Shaping a small binder for a Streptomyces fibronectin type-III domain

An aspartate sits in a loop of our target, its negative charge right beside a lysine. Nearby run strands lined with small side chains: threonine, serine, alanine, valine and glycine. This surface belongs to a fibronectin type-III domain-containing protein from Streptomyces, and our sequence may be just one domain of it. The design facing it is a minibinder of 92 residues.

Target sequence: MVATEQDTTPSVPTPDGSPVDVTASAGKDVVGLSWNIVPDATGYQVYRWNPDTHAYEKLAATTQTSYADTGAPPATTHHYWVTARYADGTESAPGADYAILTP

Starting binder: HFHNRFHRKYAKKILENEKLRKFLEEYGAEYDEDSDTYIIDIDPEDNDYLAIGMHFKNGKPKFWAFDKKTKNLKAGSAEEIIEWLRKILKRR

Predicted starting complex, target first:
């Protein structure tokens, strides 16, 4: 029986299984990403904004709630999306953050 | 005599955690000002290092550690990242 959960009203994306607290942290040669576990997710998809194509492009898939982007060019700002993936093949709305990677 | 000095870097807050401070001292971690992380250099010729950092999001601190050799990252409590790092250091 479908309960009263009608998720068409709230403007907050997290009730639909979007990863919350997506955090991007600049390190020495890395942008470290972490997020909170999404219940029932079978995995997560990480995207990075590509300013040349004006699109978020798939960077990696993982079953963990963290990821290290070692391929990000230095001396610029990098924007990320993280989505949850489910067994039925659906993908959540993204959680997002950015980090500034120094030279 | 003393002046109030302010820093925008998070390194001070990492050291305020006693467990992290003792761990960093035990392994001779050195602060890298450009990345605002503590670095344990395992093998500089192979660019083999561990990094320990902190980030704020919505006023909440997150601790994290990065293993350059495996490109793996762990985020969590001080205890969780210390446990993770000790396993790595034990095998190296």
């Amino acid at each position: 029986m479908v309960a009263t959960e009608q998720d068409t009203t709230p403007s907050v994306p997290t009730p639909d299984g979007s990863p919350v607290d997506v955090t991007a942290s600049a390190g020495k040669d890395v942008v470290g990403l972490s997020w909170n576990i999404v219940p029932d997710a079978t995995g997560y998809q990480v995207y990075r904004w590509n300013p040349d194509t004006h699109a978020y492009e798939k960077l990696a898939a993982t079953t963990q709630t963290s990821y290290a982007d070692t391929g990000a060019p230095p001396a610029t700002t990098h924007h990320y999306w993280v989505t949850a993936r489910y067994a039925d093949g659906t993908e959540s709305a993204p959680g997002a953050d950015y980090a500034i990677l120094t030279p | 005599h003393f002046h109030n000095r302010f820093h925008r870097k998070y390194a001070k807050k990492i050291l305020e955690n006693e467990k992290l401070r003792k761990f960093l001292e035990e392994y001779g971690a050195e602060y890298d000002e450009d990345s605002d992380t503590y670095i344990i250099d395992i093998d500089p010729e192979d660019n083999d290092y561990l990094a320990i950092g902190m980030h704020f999001k919505n006023g909440k601190p997150k601790f994290w550690a990065f293993d350059k050799k495996t490109k793996n990252l762990k985020a969590g409590s001080a205890e969780e990242i210390i446990e993770w790092l000790r396993k790595i250091l034990k095998r190296r």

Every structure here is a model, and whether a replacement strengthens, weakens or maintains binding is decided by computation, with nothing measured.

The aspartate is the target's D29, met at the outset by the binder's Y49 and K68. The binder's H55, K57, K62 and W64 lie along the target's stretch from D21 to G27, while its F66, K71 and L73 cover a neighboring patch around A68 and T70. Each step alters the current lead, the best design so far, and is compared with it.

We begin with S35L+K62P. The binder's S35, in a loop, rests against the target's G27 and K28, and its strand residue K62 hydrogen-bonds to T23 and the backbone of D21. The pair is expected to hurt, and the starting design stays. The variant has no dependable placement on the target. Proline cannot make lysine's side-chain bonds and fits strands poorly, so it is a plausible culprit, though leucine may contribute.

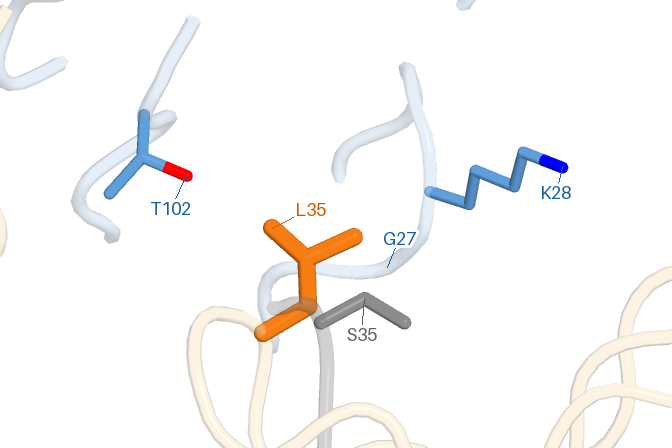
S35L near the target's G27, K28 and T102, with the old side chain gray, the new one orange and target residues blue. Throughout, dashed lines are the polar contacts of just the one model drawn; the text counts only contacts that most of the models share.

Next comes N47D+H55F. The binder's loop residue N47 only grazes the target's D29, while H55, on a strand, lies against T23 and S25. This is expected to help, and the variant becomes the current lead. F55 leans on T23, and D47 puts a negative charge near the negative D29. Since like charges repel, the likelier benefit is a nonpolar ring against threonine's methyl group, but neither replacement is tested alone.

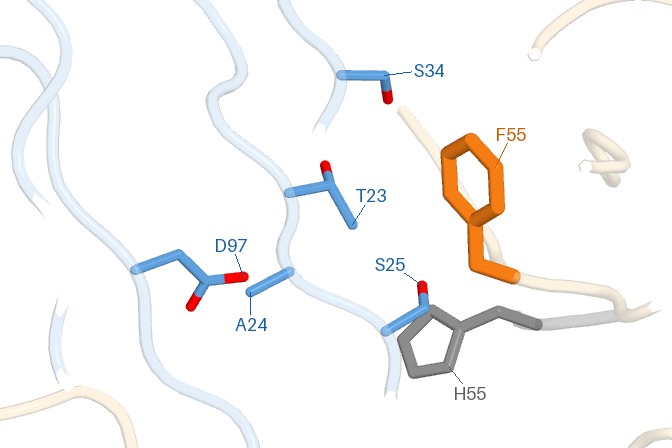
H55F with the target's T23, A24, S25, S34 and D97.

W64I+F66L changes two aromatics on one binder strand. W64 covers the target's S25, A26, G27 and V30, and F66 covers V30, A68 and T70. The expectation is that this hurts badly. No convincing complex emerges. Both new residues are still hydrophobic, which suggests that a surface of such small residues needs broad rings to cover it.

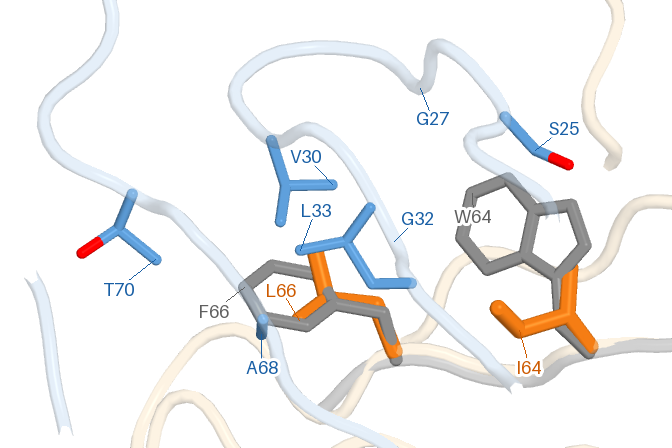
W64I+F66L, overlaid on the earlier pose, with target residues including S25, G27, V30, A68 and T70.

Y10K+I82V alters two binder helices, at positions with no lasting contact with the target. It is expected to help greatly, and we carry both replacements forward. Neither new residue touches the target consistently, but the binder shifts. Its K57 gains a salt bridge to the target's D21 and a hydrogen bond to T23, while W64 leaves V30. The effect seems indirect, perhaps through how the helices support the binding strands.

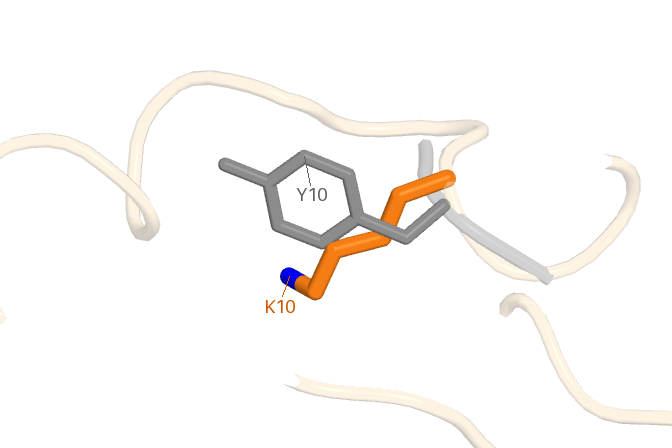
Y10K, with no target residue close enough to be drawn.

Now consider K12E+F55H. The binder's K12 is on a helix, clear of the target, and F55 rests on the target's T23. This combination is expected to hurt a great deal. Histidine still reaches T23, but K57 loses its links to D21 and T23. The more polar ring may seat this strand less well, although the charge reversal at position 12 could also matter.

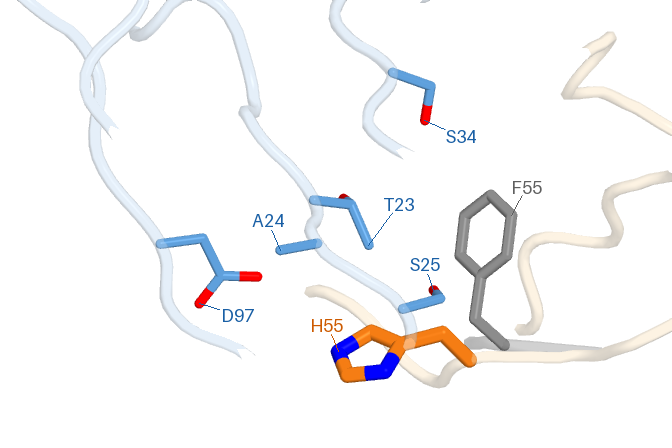
F55H with the target's T23, A24, S25, S34 and D97.

F55D+K57Y+F66R+L73Y works across the binding strands. The binder's F55 and K57 engage the target's T23, with K57 also pairing with D21. F66 covers V30, A68 and T70, and L73 lies over G32 and A68, its backbone bonded to S66. Together these replacements are expected to hurt severely. The model cannot settle on a bound arrangement. Two nonpolar rings become charged and a salt bridge partner disappears, so several causes are plausible.

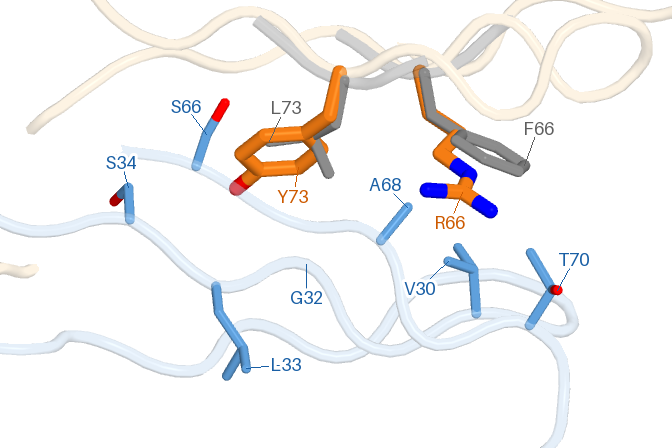
L73Y and F66R, overlaid on the earlier pose, with target residues including V30, G32, S66, A68 and T70.

With K13I+E16K+D47N+F55H, two helix positions away from the target change, while D47, near the target's D29, and F55, on T23, return to their starting identities. The step is expected to hurt substantially. H55 keeps T23 and hydrogen-bonds to S25, the binder's I39 meets K28, and its N58 bonds to D21, but K57 loses its salt bridge. Neither the added contacts nor relief of the repulsion at D29 rescues the variant. As before, histidine at 55 accompanies a loss at K57.

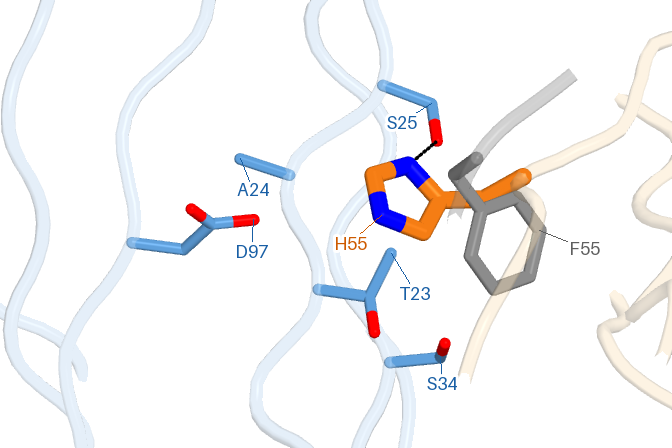
F55H beside the target's T23, A24, S25, S34 and D97.

In H1E+R8K+K12E+K71G, only the binder's K71 starts with a steady contact, lying against the target's T70. Here the change is expected to hurt considerably. G71 merely brushes A68, and the other new residues stay off the target. Glycine removes the side chain that covered T70 and may loosen the strand. However, K12E recurs here, so we cannot blame glycine alone.

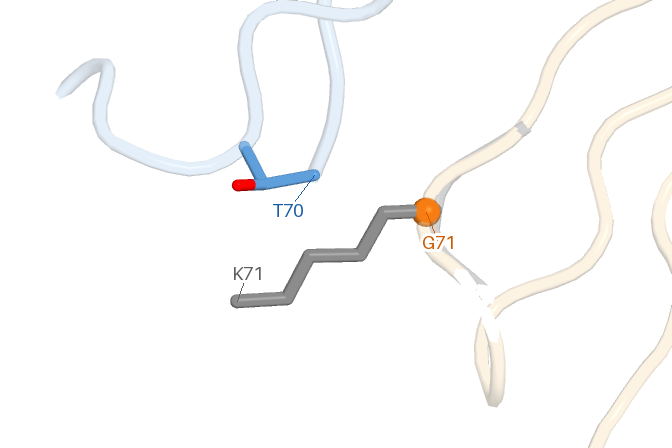
K71G with the target's T70.

Y49R+K57D addresses both of the target's aspartates D21 and D29. The binder's Y49 lies against K28 and hydrogen-bonds to D29, while K57 pairs with D21 and bonds to T23. We find that it is expected to hurt heavily. No reliable docking results. D57 would face the like charge of D21, and arginine, although it could suit D29, would also approach the positive K28.

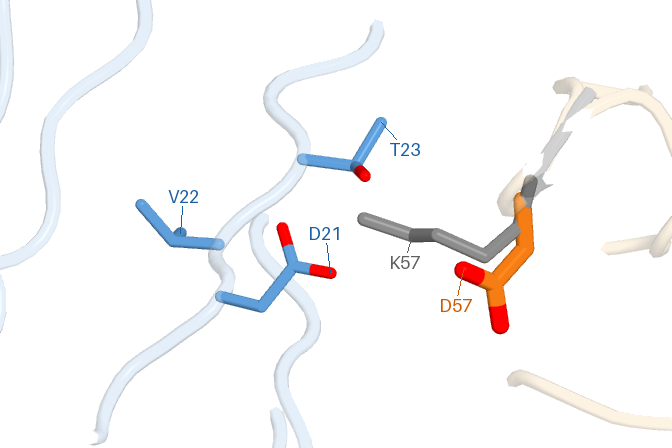
K57D, overlaid on the earlier pose, with the target's D21, V22 and T23.

We turn to H1Y+F66L+L73N+A75K. The binder's H1 is off the interface, F66 and L73 share the patch around the target's A68, and A75 skims S34. This set is expected to hurt markedly. Its position on the target is uncertain. A smaller side chain at 66 and a polar one at 73 probably weaken the nonpolar cover over A68.

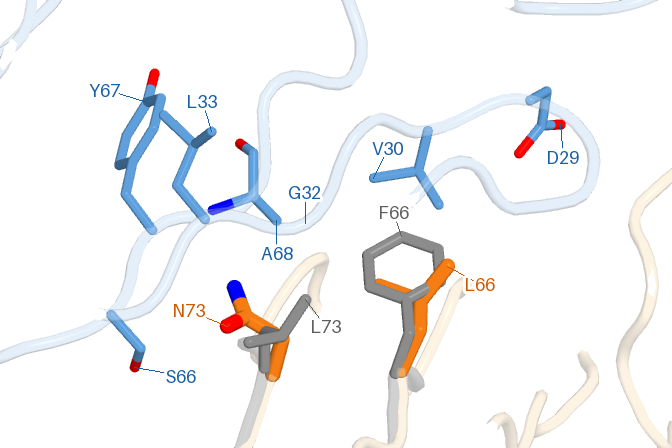
F66L and L73N, overlaid on the earlier pose, with target residues including V30, G32, S66 and A68.

R5M+A75N pairs a binder helix position that has no steady contact with the strand alanine that skims the target's S34. It is expected to hurt by a wide margin. N75 only brushes S34, T65 and S66. Elsewhere, K57 trades D21 and T23 for a hydrogen bond to the target's N36, and the binder's N58 bonds to D21. Losing the salt bridge may matter, but the contacts do not show how either replacement causes that.

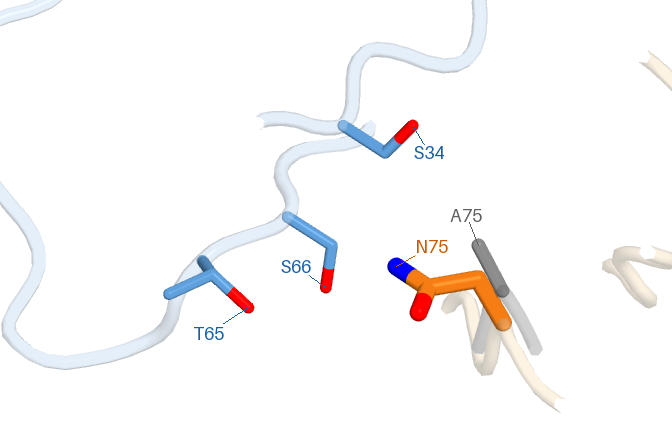
A75N with the target's S34, T65 and S66.

K12R+M54L+P61A+E79K changes two helix and two strand residues of the binder, none in steady contact with the target. This step is expected to help, and it gives us a new current lead. L54 makes a backbone hydrogen bond to the target's S25, and F55 spreads onto A24, S25 and G32. Meanwhile S35 leaves K28, and K57 gives up its hydrogen bond to T23 and some contact with D21, keeping the salt bridge. The strands may now sit better, perhaps because the proline is gone, but no single replacement can take the credit.

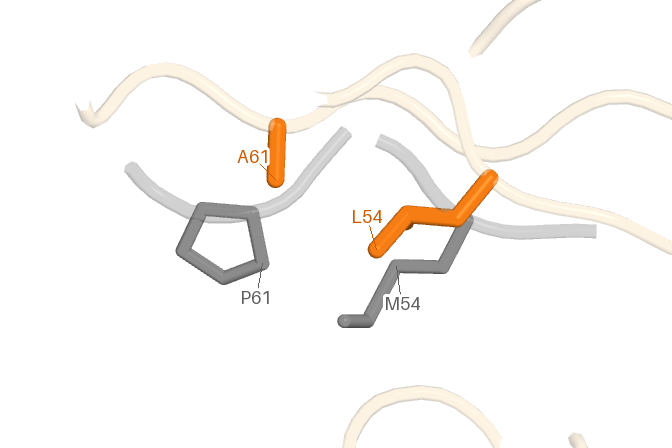
M54L and P61A, with no target residue near enough to be drawn.

That brings us to F55T+K57P. The binder's F55 now spans the target's T23 to S25 and G32 to S34, and K57 engages D21, T23 and the backbone of V22. The pair is expected to hurt sharply. T55 hydrogen-bonds to S25, and P57 hardly reaches T23. The binder's N58 and L73 pick up contacts, but L54 and W64 lose their bonds to S25, and K62 its bond to S34. One small polar contact apparently cannot make up for both a broad ring and a charge pair.

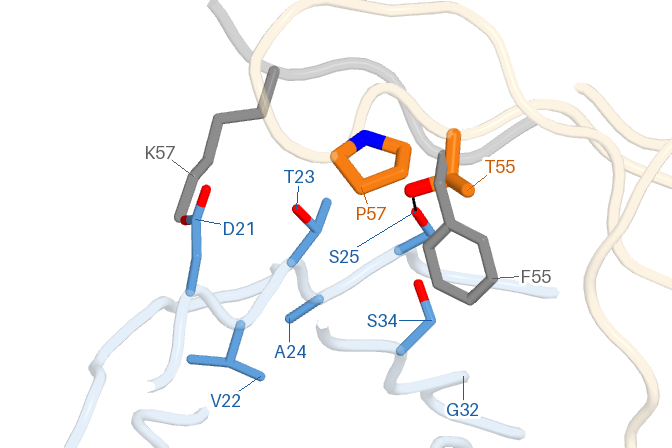
F55T+K57P with target residues including D21, T23, S25, G32 and S34.

For L54R+K71I, recall that the binder's L54 bonds through its backbone to the target's S25 and that K71 lies against T70. These replacements are expected to hurt greatly. No trustworthy complex is found. Arginine could in principle make the same backbone bond, so the cost may lie in how the binder's strands pack or in the changed shape beside T70.

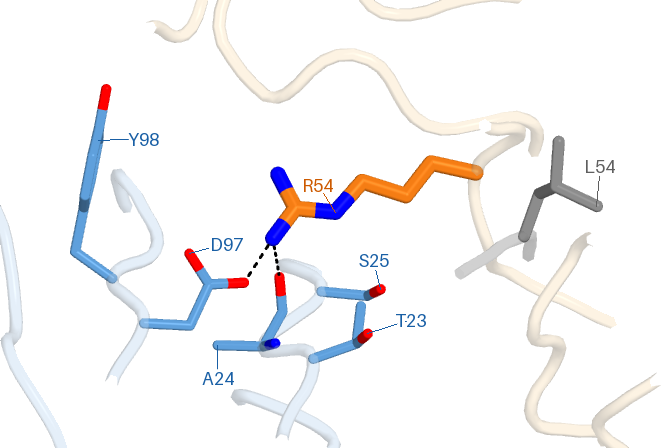
L54R with the target's T23, A24, S25, D97 and Y98.

Y49H+L54I+F55Y+F66W keeps rings as rings and swaps leucine for its isomer. The binder's Y49 meets the target's K28 and D29, L54 bonds to S25, F55 lies across the strands around it, and F66 covers V30, A68 and T70. The result is expected to hurt badly. The binder finds no well-defined seat. Chemical similarity is not enough here, perhaps because an added hydroxyl or a larger ring crowds a close fit.

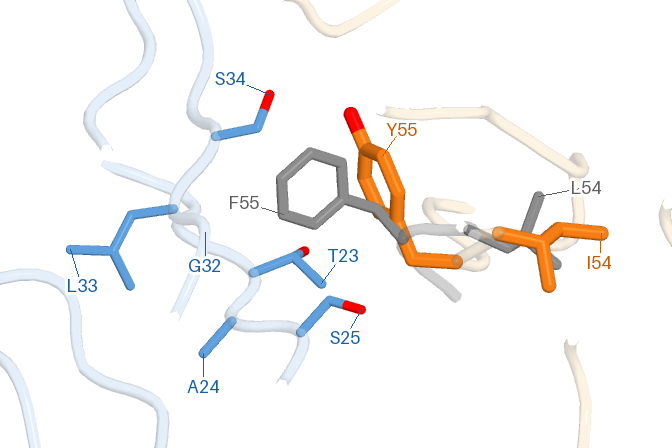
F55Y and L54I, overlaid on the earlier pose, with the target's T23, A24, S25, G32, L33 and S34.

I39M+Y49F+L54A+F66K involves the binder's I39, currently off the target, along with Y49 at the target's D29, L54 at S25 and F66 on the V30 patch. A large change follows, and it is expected to hurt. The bound geometry is unresolved. Phenylalanine lacks the hydroxyl that tyrosine can offer D29, and lysine brings charge to a mostly nonpolar patch. Either could contribute, as could shrinking position 54.

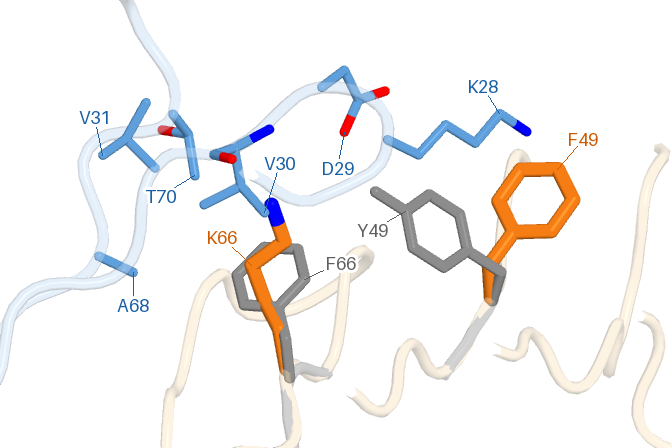
F66K and Y49F, overlaid on the earlier pose, with target residues including K28, D29, V30, A68 and T70.

In D34N+L54Y+F56L+F66H, the binder's D34 and F56 only lightly touch the target's T102 and T23, respectively, while L54 holds S25 and F66 covers V30, A68 and T70. This is expected to hurt severely. The model offers no firm placement. Histidine may be too small and polar for the patch at V30, although the changes at 54 and 56 could also disturb the strand carrying F55.

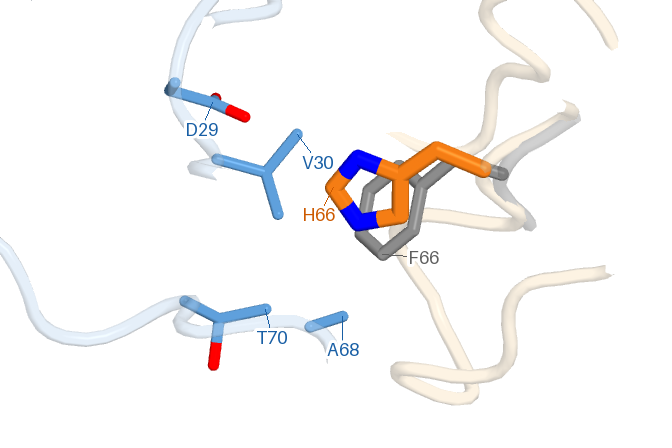
F66H, overlaid on the earlier pose, with the target's D29, V30, A68 and T70.

Take S35E+K57L. The binder's S35 sits against the target's G27, and K57 still engages D21, V22 and T23. The combination is expected to hurt substantially. No credible bound arrangement appears. Leucine can provide nonpolar contact but cannot pair with D21, a limitation shared by the tyrosine, aspartate and proline tried there. Glutamate may also be too bulky beside G27.

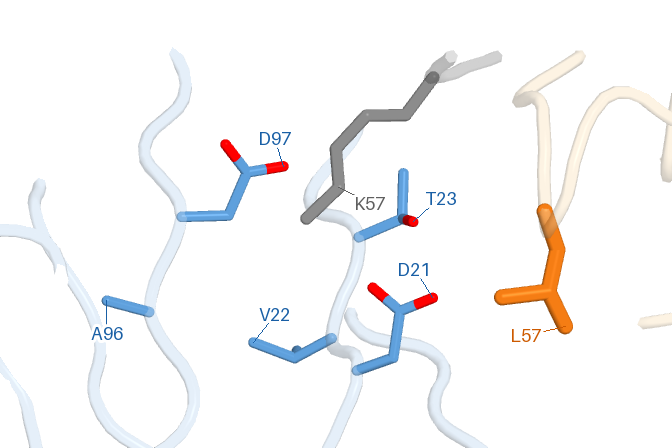
K57L, overlaid on the earlier pose, with the target's D21, V22, T23, A96 and D97.

D48S+K68R changes the binder's D48, which has no steady contact, and its loop residue K68, which forms a salt bridge with the target's D29. It is expected to leave binding about the same, so the current lead stays. R68 keeps the salt bridge, S48 stays off the target, and D47 is no longer close to D29. Positive charge seems to matter more at 68 than which residue supplies it.

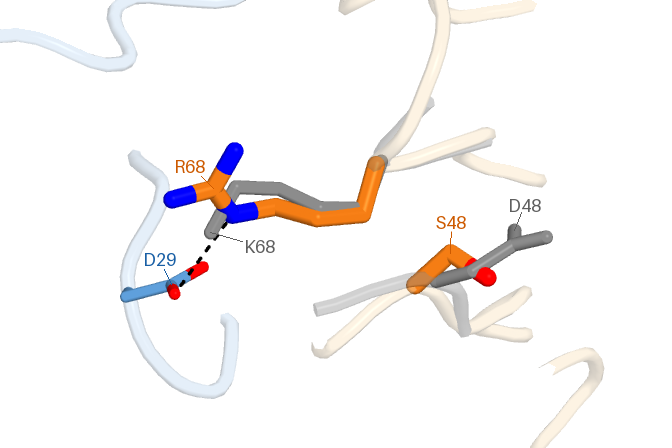
K68R and D48S with the target's D29.

The best design overall therefore carries N47D+H55F, Y10K+I82V and K12R+M54L+P61A+E79K. It is predicted to bind far better than the starting design, and its interface is modelled with confidence.

Final binder: HFHNRFHRKKARKILENEKLRKFLEEYGAEYDEDSDTYIIDIDPEDDDYLAIGLFFKNGKAKFWAFDKKTKNLKAGSAKEIVEWLRKILKRR

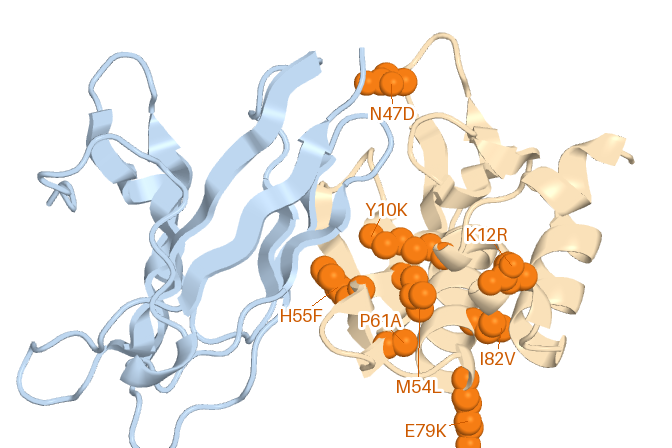
The whole final complex, with the target pale blue, the binder pale orange and side chains that differ from the start shown as orange spheres.

So what does this target want? Remembering that every replacement came in company, we can say that the predictions favor broad, largely nonpolar rings over its small strand residues. That means the binder's F55 across T23 to S25 and G32 to S34, W64 over S25 and G27, and F66 over V30, A68 and T70. The binder's L73 and K71 extend that cover at A68 and T70, and L54 adds a backbone bond to S25.

Around the rings, the predictions favor matched polar partners: lysine at binder position 57 for the target's D21, lysine or arginine at 68 for D29, tyrosine at 49 against K28 and D29, and lysine at 62 for S34. They argue against shrinking or charging the rings, making position 55 polar, removing the positive charge at 57, or placing proline at 57 or 62, and even similar-looking rings deserve caution. Positions off the interface merit attention too, since the predicted gain that stands out most comes from helix residues with no steady hold on the target.